Side-chain changes in a minibinder against a polyketide cyclase

The target was a polyketide cyclase from Comamonadaceae, with the sequence: MNQQTNEDRGAQSRVIVQRVACEWRRAYRVAADPTRLPDWASGLAKSALLPQGDHWIVRTPESGDARMRFAPANDFGVLDHWVAPEGVPEVYLPFRVIGVAPDACELQFTLLRQPHMDDAAFERDAAWIARDLQALKRLLEAG

The starting minibinder had the sequence: MTKEELEKKFLDYKEEYAREAPAYAPEFVHGDLDPETEDIKYYRRKLKKFRELRKAYLEAQAQ

Here is the predicted structure of the unmutated complex.
């Protein structure tokens, strides 16, 4: 009997998906706009996003300043971004939007297990990402 | 503490802090807004110590 090994856990990823009743280019425009992040990304709801050259400074009360940079504008639904918490190397956050029908798309966020992240932390992140994608779905469908 | 001892302490801490922070800095990766969770409290303690050591190190380098 074949069982999953610990090496799968060590390189673990999980794609968190959310179907949205919205044309993919509209979803892309909203999700790709860094100034809209506080509207749906709950961890940034109280943050100021300040453009600085080729990246953004994310200033959050009681936390550190972080840097974020985003994939250049593109026609492929690529919403990838990179976050560098204060004093920390960048963390890659793969994010895509896929058109699945003329008036529907699928948001796909890939959670990559970081070094020293235990199972509880990984599951908490997955749950938070799912919750934020649901918020983005509501934002897009409401208007 | 000598400048050399302080530098080693800071650089050792910075390495550990940078290795651990992605697992515990949820306001940027995880979206956690609750300042009282144990993960956020842990991260804030680590960040505070990082800032303190960085400040001491930079002040020592300016002398």
């Amino acid at each position: 009997m074949n069982q999953q090994t610990n090496e799968d856990r060590g390189a673990q990823s999980r794609v968190i998906v959310q179907r949205v009743a919205c044309e993919w280019r509209r979803a892309y425009r909203v999700a790709a706009d860094p100034t809209r992040l506080p509207d749906w990304a709950s961890g940034l709801a109280k943050s100021a996003l300040l453009p600085q050259g080729d990246h953004w400074i994310v200033r959050t009360p009681e936390s550190g300043d972080a840097r974020m940079r985003f994939a250049p504008a593109n026609d492929f639904g690529v919403l990838d971004h990179w976050v560098a918490p204060e004093g920390v190397p960048e963390v890659y956050l793969p994010f895509r939007v896929i058109g699945v029908a003329p008036d529907a798309c699928e948001l796909q966020f890939t959670l990559l297990r970081q070094p020293h992240m235990d199972d509880a932390a990984f599951e908490r992140d997955a749950a938070w990402i799912a919750r934020d994608l649901q918020a983005l779905k509501r934002l897009l469908e409401a208007g | 503490m000598t400048k050399e001892e302080l530098e080693k302490k800071f650089l050792d801490y910075k390495e550990e802090y940078a290795r651990e922070a992605p697992a515990y800095a949820p306001e940027f990766v995880h979206g956690d807004l609750d300042p009282e969770t144990e993960d956020i409290k842990y991260y804030r303690r680590k960040l505070k110590k990082f800032r303190e050591l960085r400040k001491a190190y930079l002040e020592a380098q300016a002398q």

All structures and effects described here were predicted by computation, and none was tested by experiment.

The starting design served as the incumbent, the best design so far. The first mutant, His30Phe, changed a binder loop histidine that grazed target Trp128. With this change, the binder was predicted to hold the target more loosely. No reliable pose emerged, and so marginal a contact did not explain the loss.

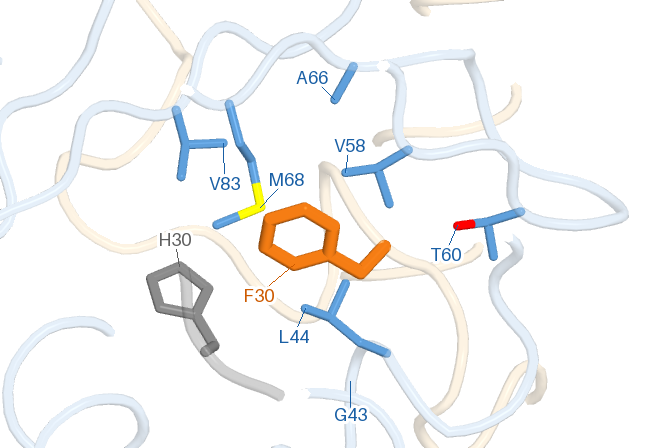
His30Phe overlaid on the incumbent's pose near target Leu44, Met68 and Val83, with the old side chain gray, the new one orange and target residues blue. The close-ups each come from a single predicted structure, whose polar contacts are dashed; a bond that most other predictions lack is treated as absent in the text.

Arg54Tyr, in the binder's second helix, replaced an arginine that formed a salt bridge with target Glu86. Carrying it, the design was expected to be a far weaker binder than the incumbent. Its placement was uncertain, but a neutral tyrosine presumably could not replace the charge pairing.

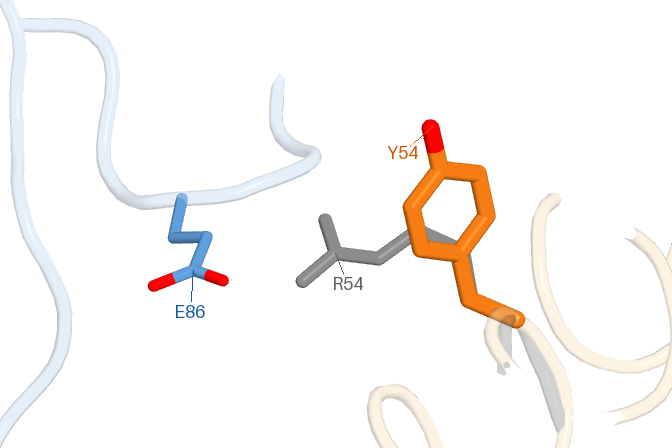
Arg54Tyr overlaid on the incumbent's pose beside target Glu86.

Tyr43Asn shortened a second-helix residue that lightly touched target Pro85 and Glu86. Of the two designs, the better predicted binder was the incumbent, by a wide margin. The mutant's contacts were unresolved; the ring may have supported the binder's own fold, since its target contacts seemed too slight to explain the result.

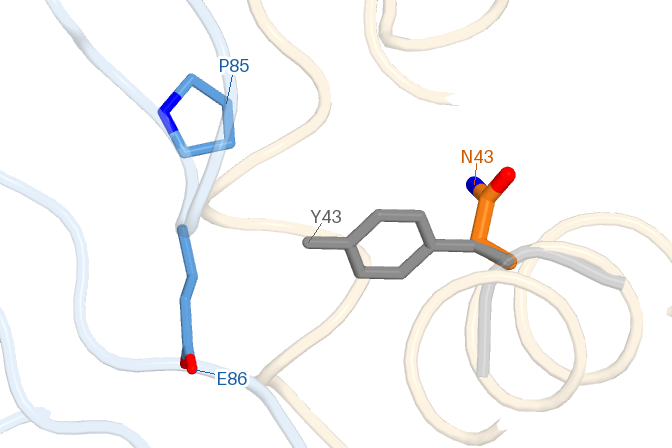
Tyr43Asn overlaid near target Pro85 and Glu86.

Ala21Asp, in the first helix, changed an alanine resting against target Val88. The mutant was predicted to bind much less strongly. It could not be placed with confidence, but a carboxylate would probably be costly to bury against valine.

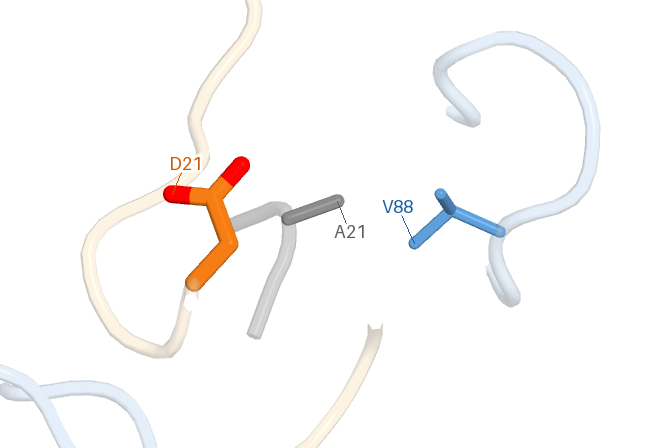
Ala21Asp overlaid beside target Val88.

Arg44Asp reversed the charge of a second-helix arginine that lay against target Glu62 and hydrogen-bonded to its backbone. Its computed effect was to reduce binding sharply. No dependable pose was obtained; loss of the hydrogen bond and repulsion from Glu62 were both plausible causes.

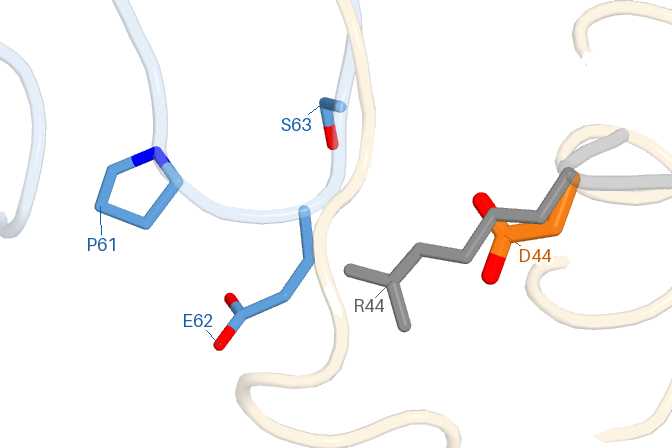
Arg44Asp overlaid near target Pro61, Glu62 and Ser63.

Arg51Tyr replaced the other second-helix arginine paired with target Glu86. With this change, modelled binding was far looser. Although the new contacts were uncertain, the parallel with position 54 suggested that neither arginine alone was enough for this glutamate.

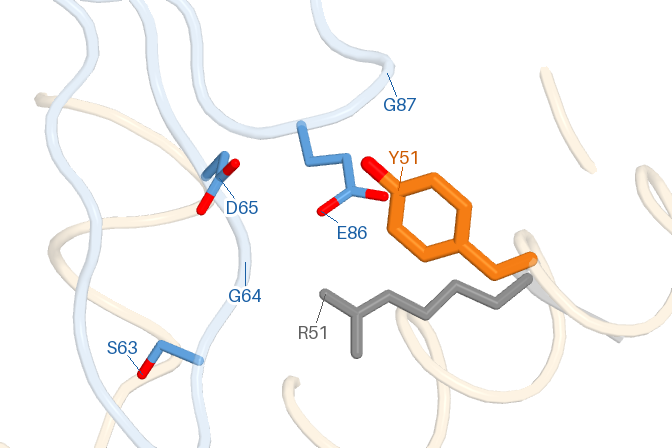
Arg51Tyr overlaid near target Asp65, Glu86 and Gly87.

Arg44Asn put a neutral amide in place of the arginine that reached target Glu62. Carrying it, the design was predicted to be a weaker binder than the incumbent. Its pose was unresolved, but the milder loss than with aspartate suggested that shortening and neutralizing the side chain had one cost, and negative charge added another.

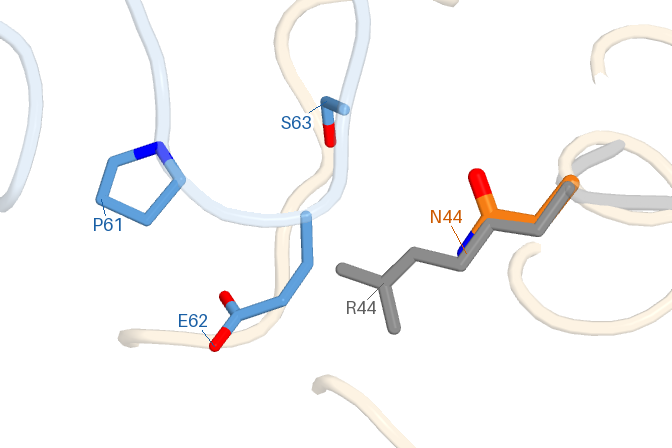
Arg44Asn overlaid near target Pro61, Glu62 and Ser63.

Leu47Asn changed a second-helix leucine nestled against target Ser63 and Glu86. Between mutant and incumbent, the prediction favored the incumbent. The mutant had no trustworthy pose, though a smaller, polar amide probably filled the space less well.

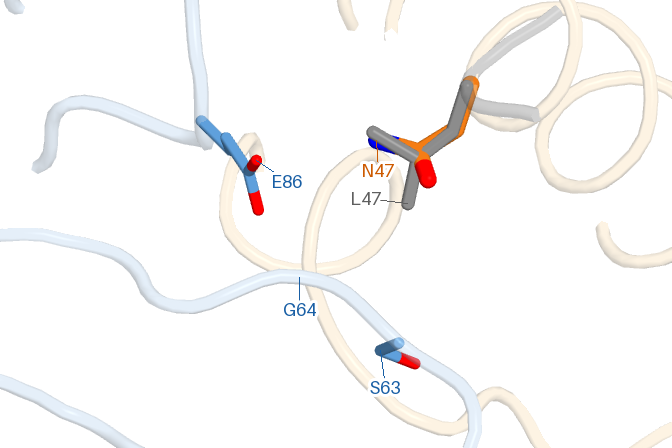
Leu47Asn overlaid near target Ser63, Gly64 and Glu86.

Leu47Phe exchanged the same leucine, beside target Ser63 and Glu86, for a larger hydrophobic residue. This mutant was expected to bind less strongly. Its contacts could not be assigned, but hydrophobicity alone appeared insufficient without leucine's size and shape.

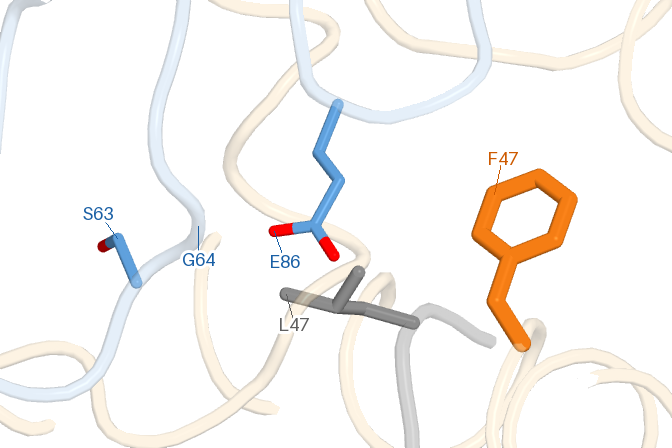
Leu47Phe overlaid near target Ser63, Gly64 and Glu86.

Leu47His introduced a polar ring where the leucine met target Ser63 and Glu86. What it did was to lower predicted binding greatly. The pose was again doubtful; histidine may have combined the drawbacks of asparagine's polarity and phenylalanine's flat shape.

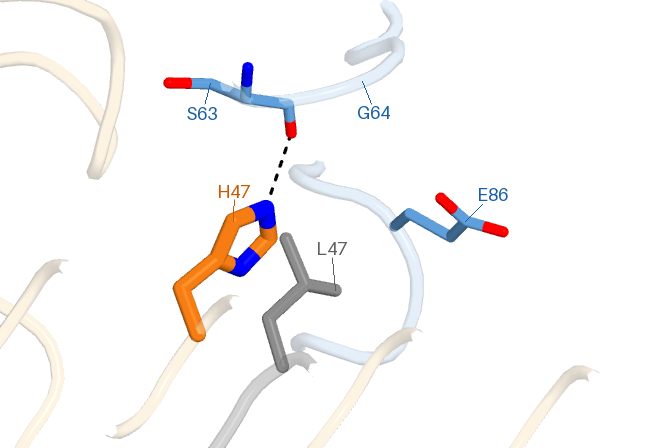
Leu47His near target Ser63, Gly64 and Glu86.

Phe50Leu removed a second-helix ring that lay on target Gly87. With leucine there, the binder was predicted to hold the target much more loosely. No clear pose resulted, but glycine leaves its backbone exposed, and a flat ring probably covered it better than a branched chain.

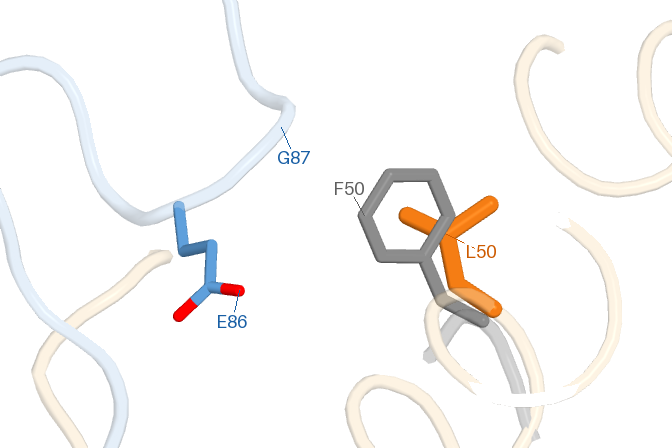
Phe50Leu overlaid near target Glu86 and Gly87.

Gly31Leu added a side chain to a binder loop glycine whose backbone hydrogen-bonded to target Ser42 and Gly43. Carrying it, the design was computed to be a weaker binder, so the starting design remained the incumbent. The mutant was not reliably placed; leucine may have crowded the close backbone approach or disfavored the loop's conformation.

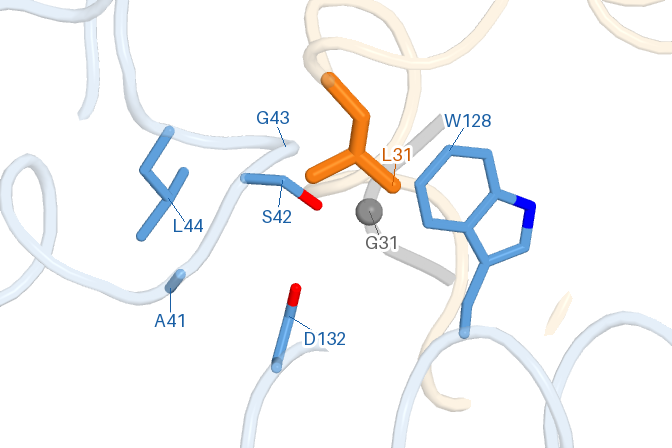
Gly31Leu overlaid near target Ser42, Gly43 and Trp128.

Glu27Lys reversed the charge of a first-helix residue that only brushed target Gly43, Leu44, Ser63 and Gly64. Of the two designs, the better predicted binder was the mutant, by a wide margin, and it became the incumbent. Lys27 formed a salt bridge with target Asp125. Elsewhere, binder Val29 gained a backbone-to-backbone hydrogen bond with target Ser42, and binder Arg44 settled against target Ser63. Replacing an unpaired acid with a complementary charge probably helped to seat the neighboring backbone as well.

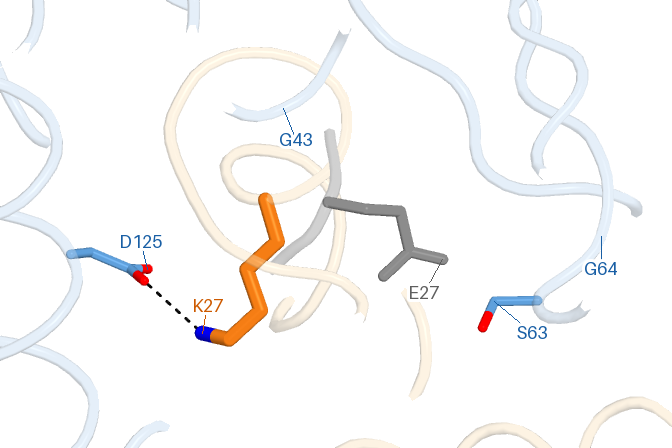
Glu27Lys with target Gly43, Ser63, Gly64 and Asp125.

Pro26Val, made with Lys27 retained, changed a first-helix proline in marginal contact with target Leu93 and Asp125. The mutant was predicted to bind about as strongly as the incumbent and was not kept. Val26 packed against target Leu93, Asp125 and Ile129, and binder Pro22 gained contact with target Gln114. The added packing brought no evident benefit, perhaps because it was offset by the loss of proline's rigidity.

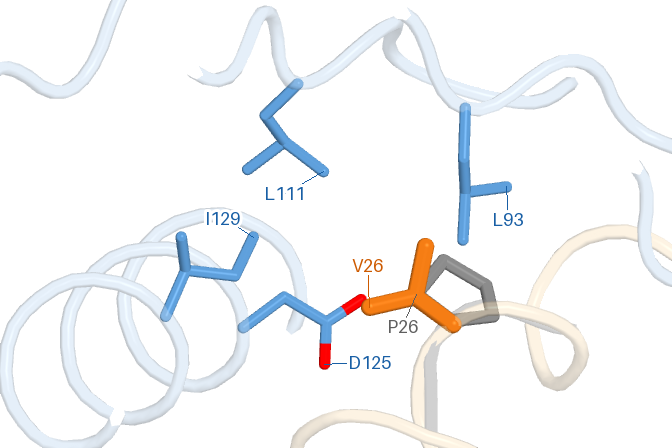
Pro26Val with target Leu93, Leu111, Asp125 and Ile129.

Leu33Lys replaced a binder loop leucine that, in the incumbent, rested on target Thr60. Its modelled effect was to reduce binding, and leucine was retained. Lys33 lay against target Ser42 instead. Binder Phe28 gained contact with target Ser63 while Arg44 lost it, and the backbone hydrogen bonds from binder Val29 and Gly31 to target Ser42 and Gly43 disappeared. The lysine probably shifted the loop out of its backbone pairing.

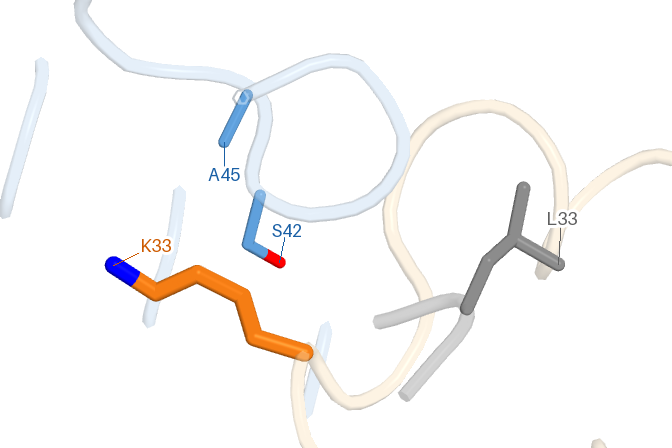
Leu33Lys near target Ser42 and Ala45, with the earlier binder laid onto the new pose.

Ala21Met lengthened the first-helix side chain that touched target Val88. With this change, the binder was predicted to hold the target more tightly, and the mutant became the incumbent. Met21 still lay against Val88, while binder Ala18, Pro22 and Tyr43 gained contacts with target Pro89, Val88 and Ser63, respectively; binder Ala25 lost its contact with target Val83. Together with the aspartate result, this suggested a nonpolar site with room for more than a methyl group.

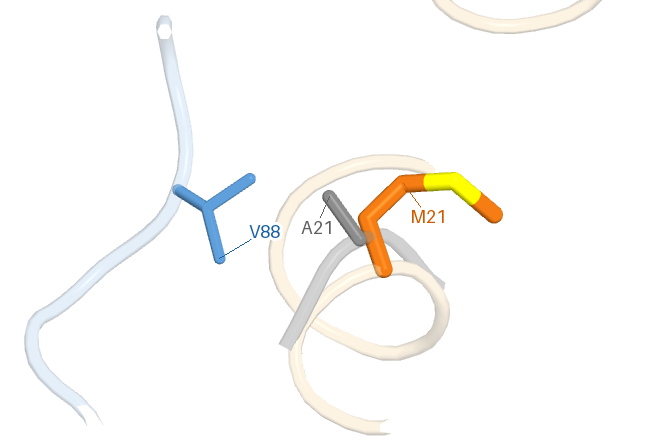
Ala21Met beside target Val88.

The best design overall was Ala21Met+Glu27Lys, which was predicted to bind far better than the start and had a confidently modelled interface. Its sequence was: MTKEELEKKFLDYKEEYAREMPAYAPKFVHGDLDPETEDIKYYRRKLKKFRELRKAYLEAQAQ

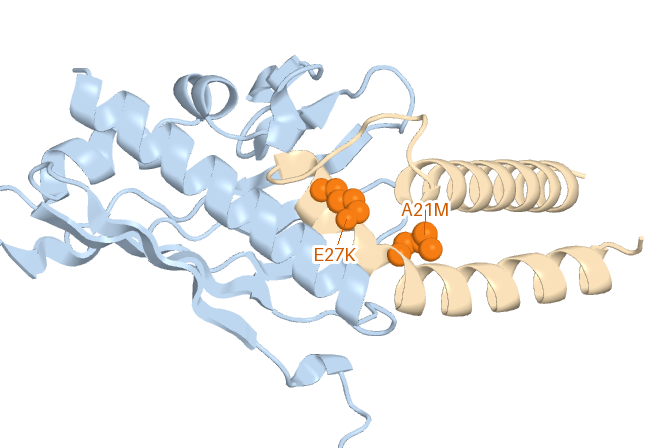
The final complex, with the target pale blue, the binder pale orange, and binder Met21 and Lys27 as orange spheres.

Taken together, the predictions favored a binder that met the target's acidic residues with long, positive side chains: Lys27 for target Asp125, Arg44 for Glu62, and both Arg51 and Arg54 for Glu86. Along the target loop from Glu86 to Val88, they favored nonpolar binder residues of particular shapes, namely leucine at 47, phenylalanine at 50 and methionine at 21. They also favored keeping Tyr43, whereas position 26 accepted proline or valine.

Around the binder loop, the preferred arrangement paired the backbones of Val29 and Gly31 with target Ser42 and Gly43, and retained Leu33 and His30. In the final model, that histidine hydrogen-bonded to target Asp132 amid Trp40, Phe109 and Ile129, a bond that a phenylalanine side chain could not supply. The predictions disfavored acids at binder positions 21, 27 and 44, neutral replacements for the three arginines, polar or aromatic residues at 47, loss of the rings at 43 and 50, bulk at 31 and lysine at 33.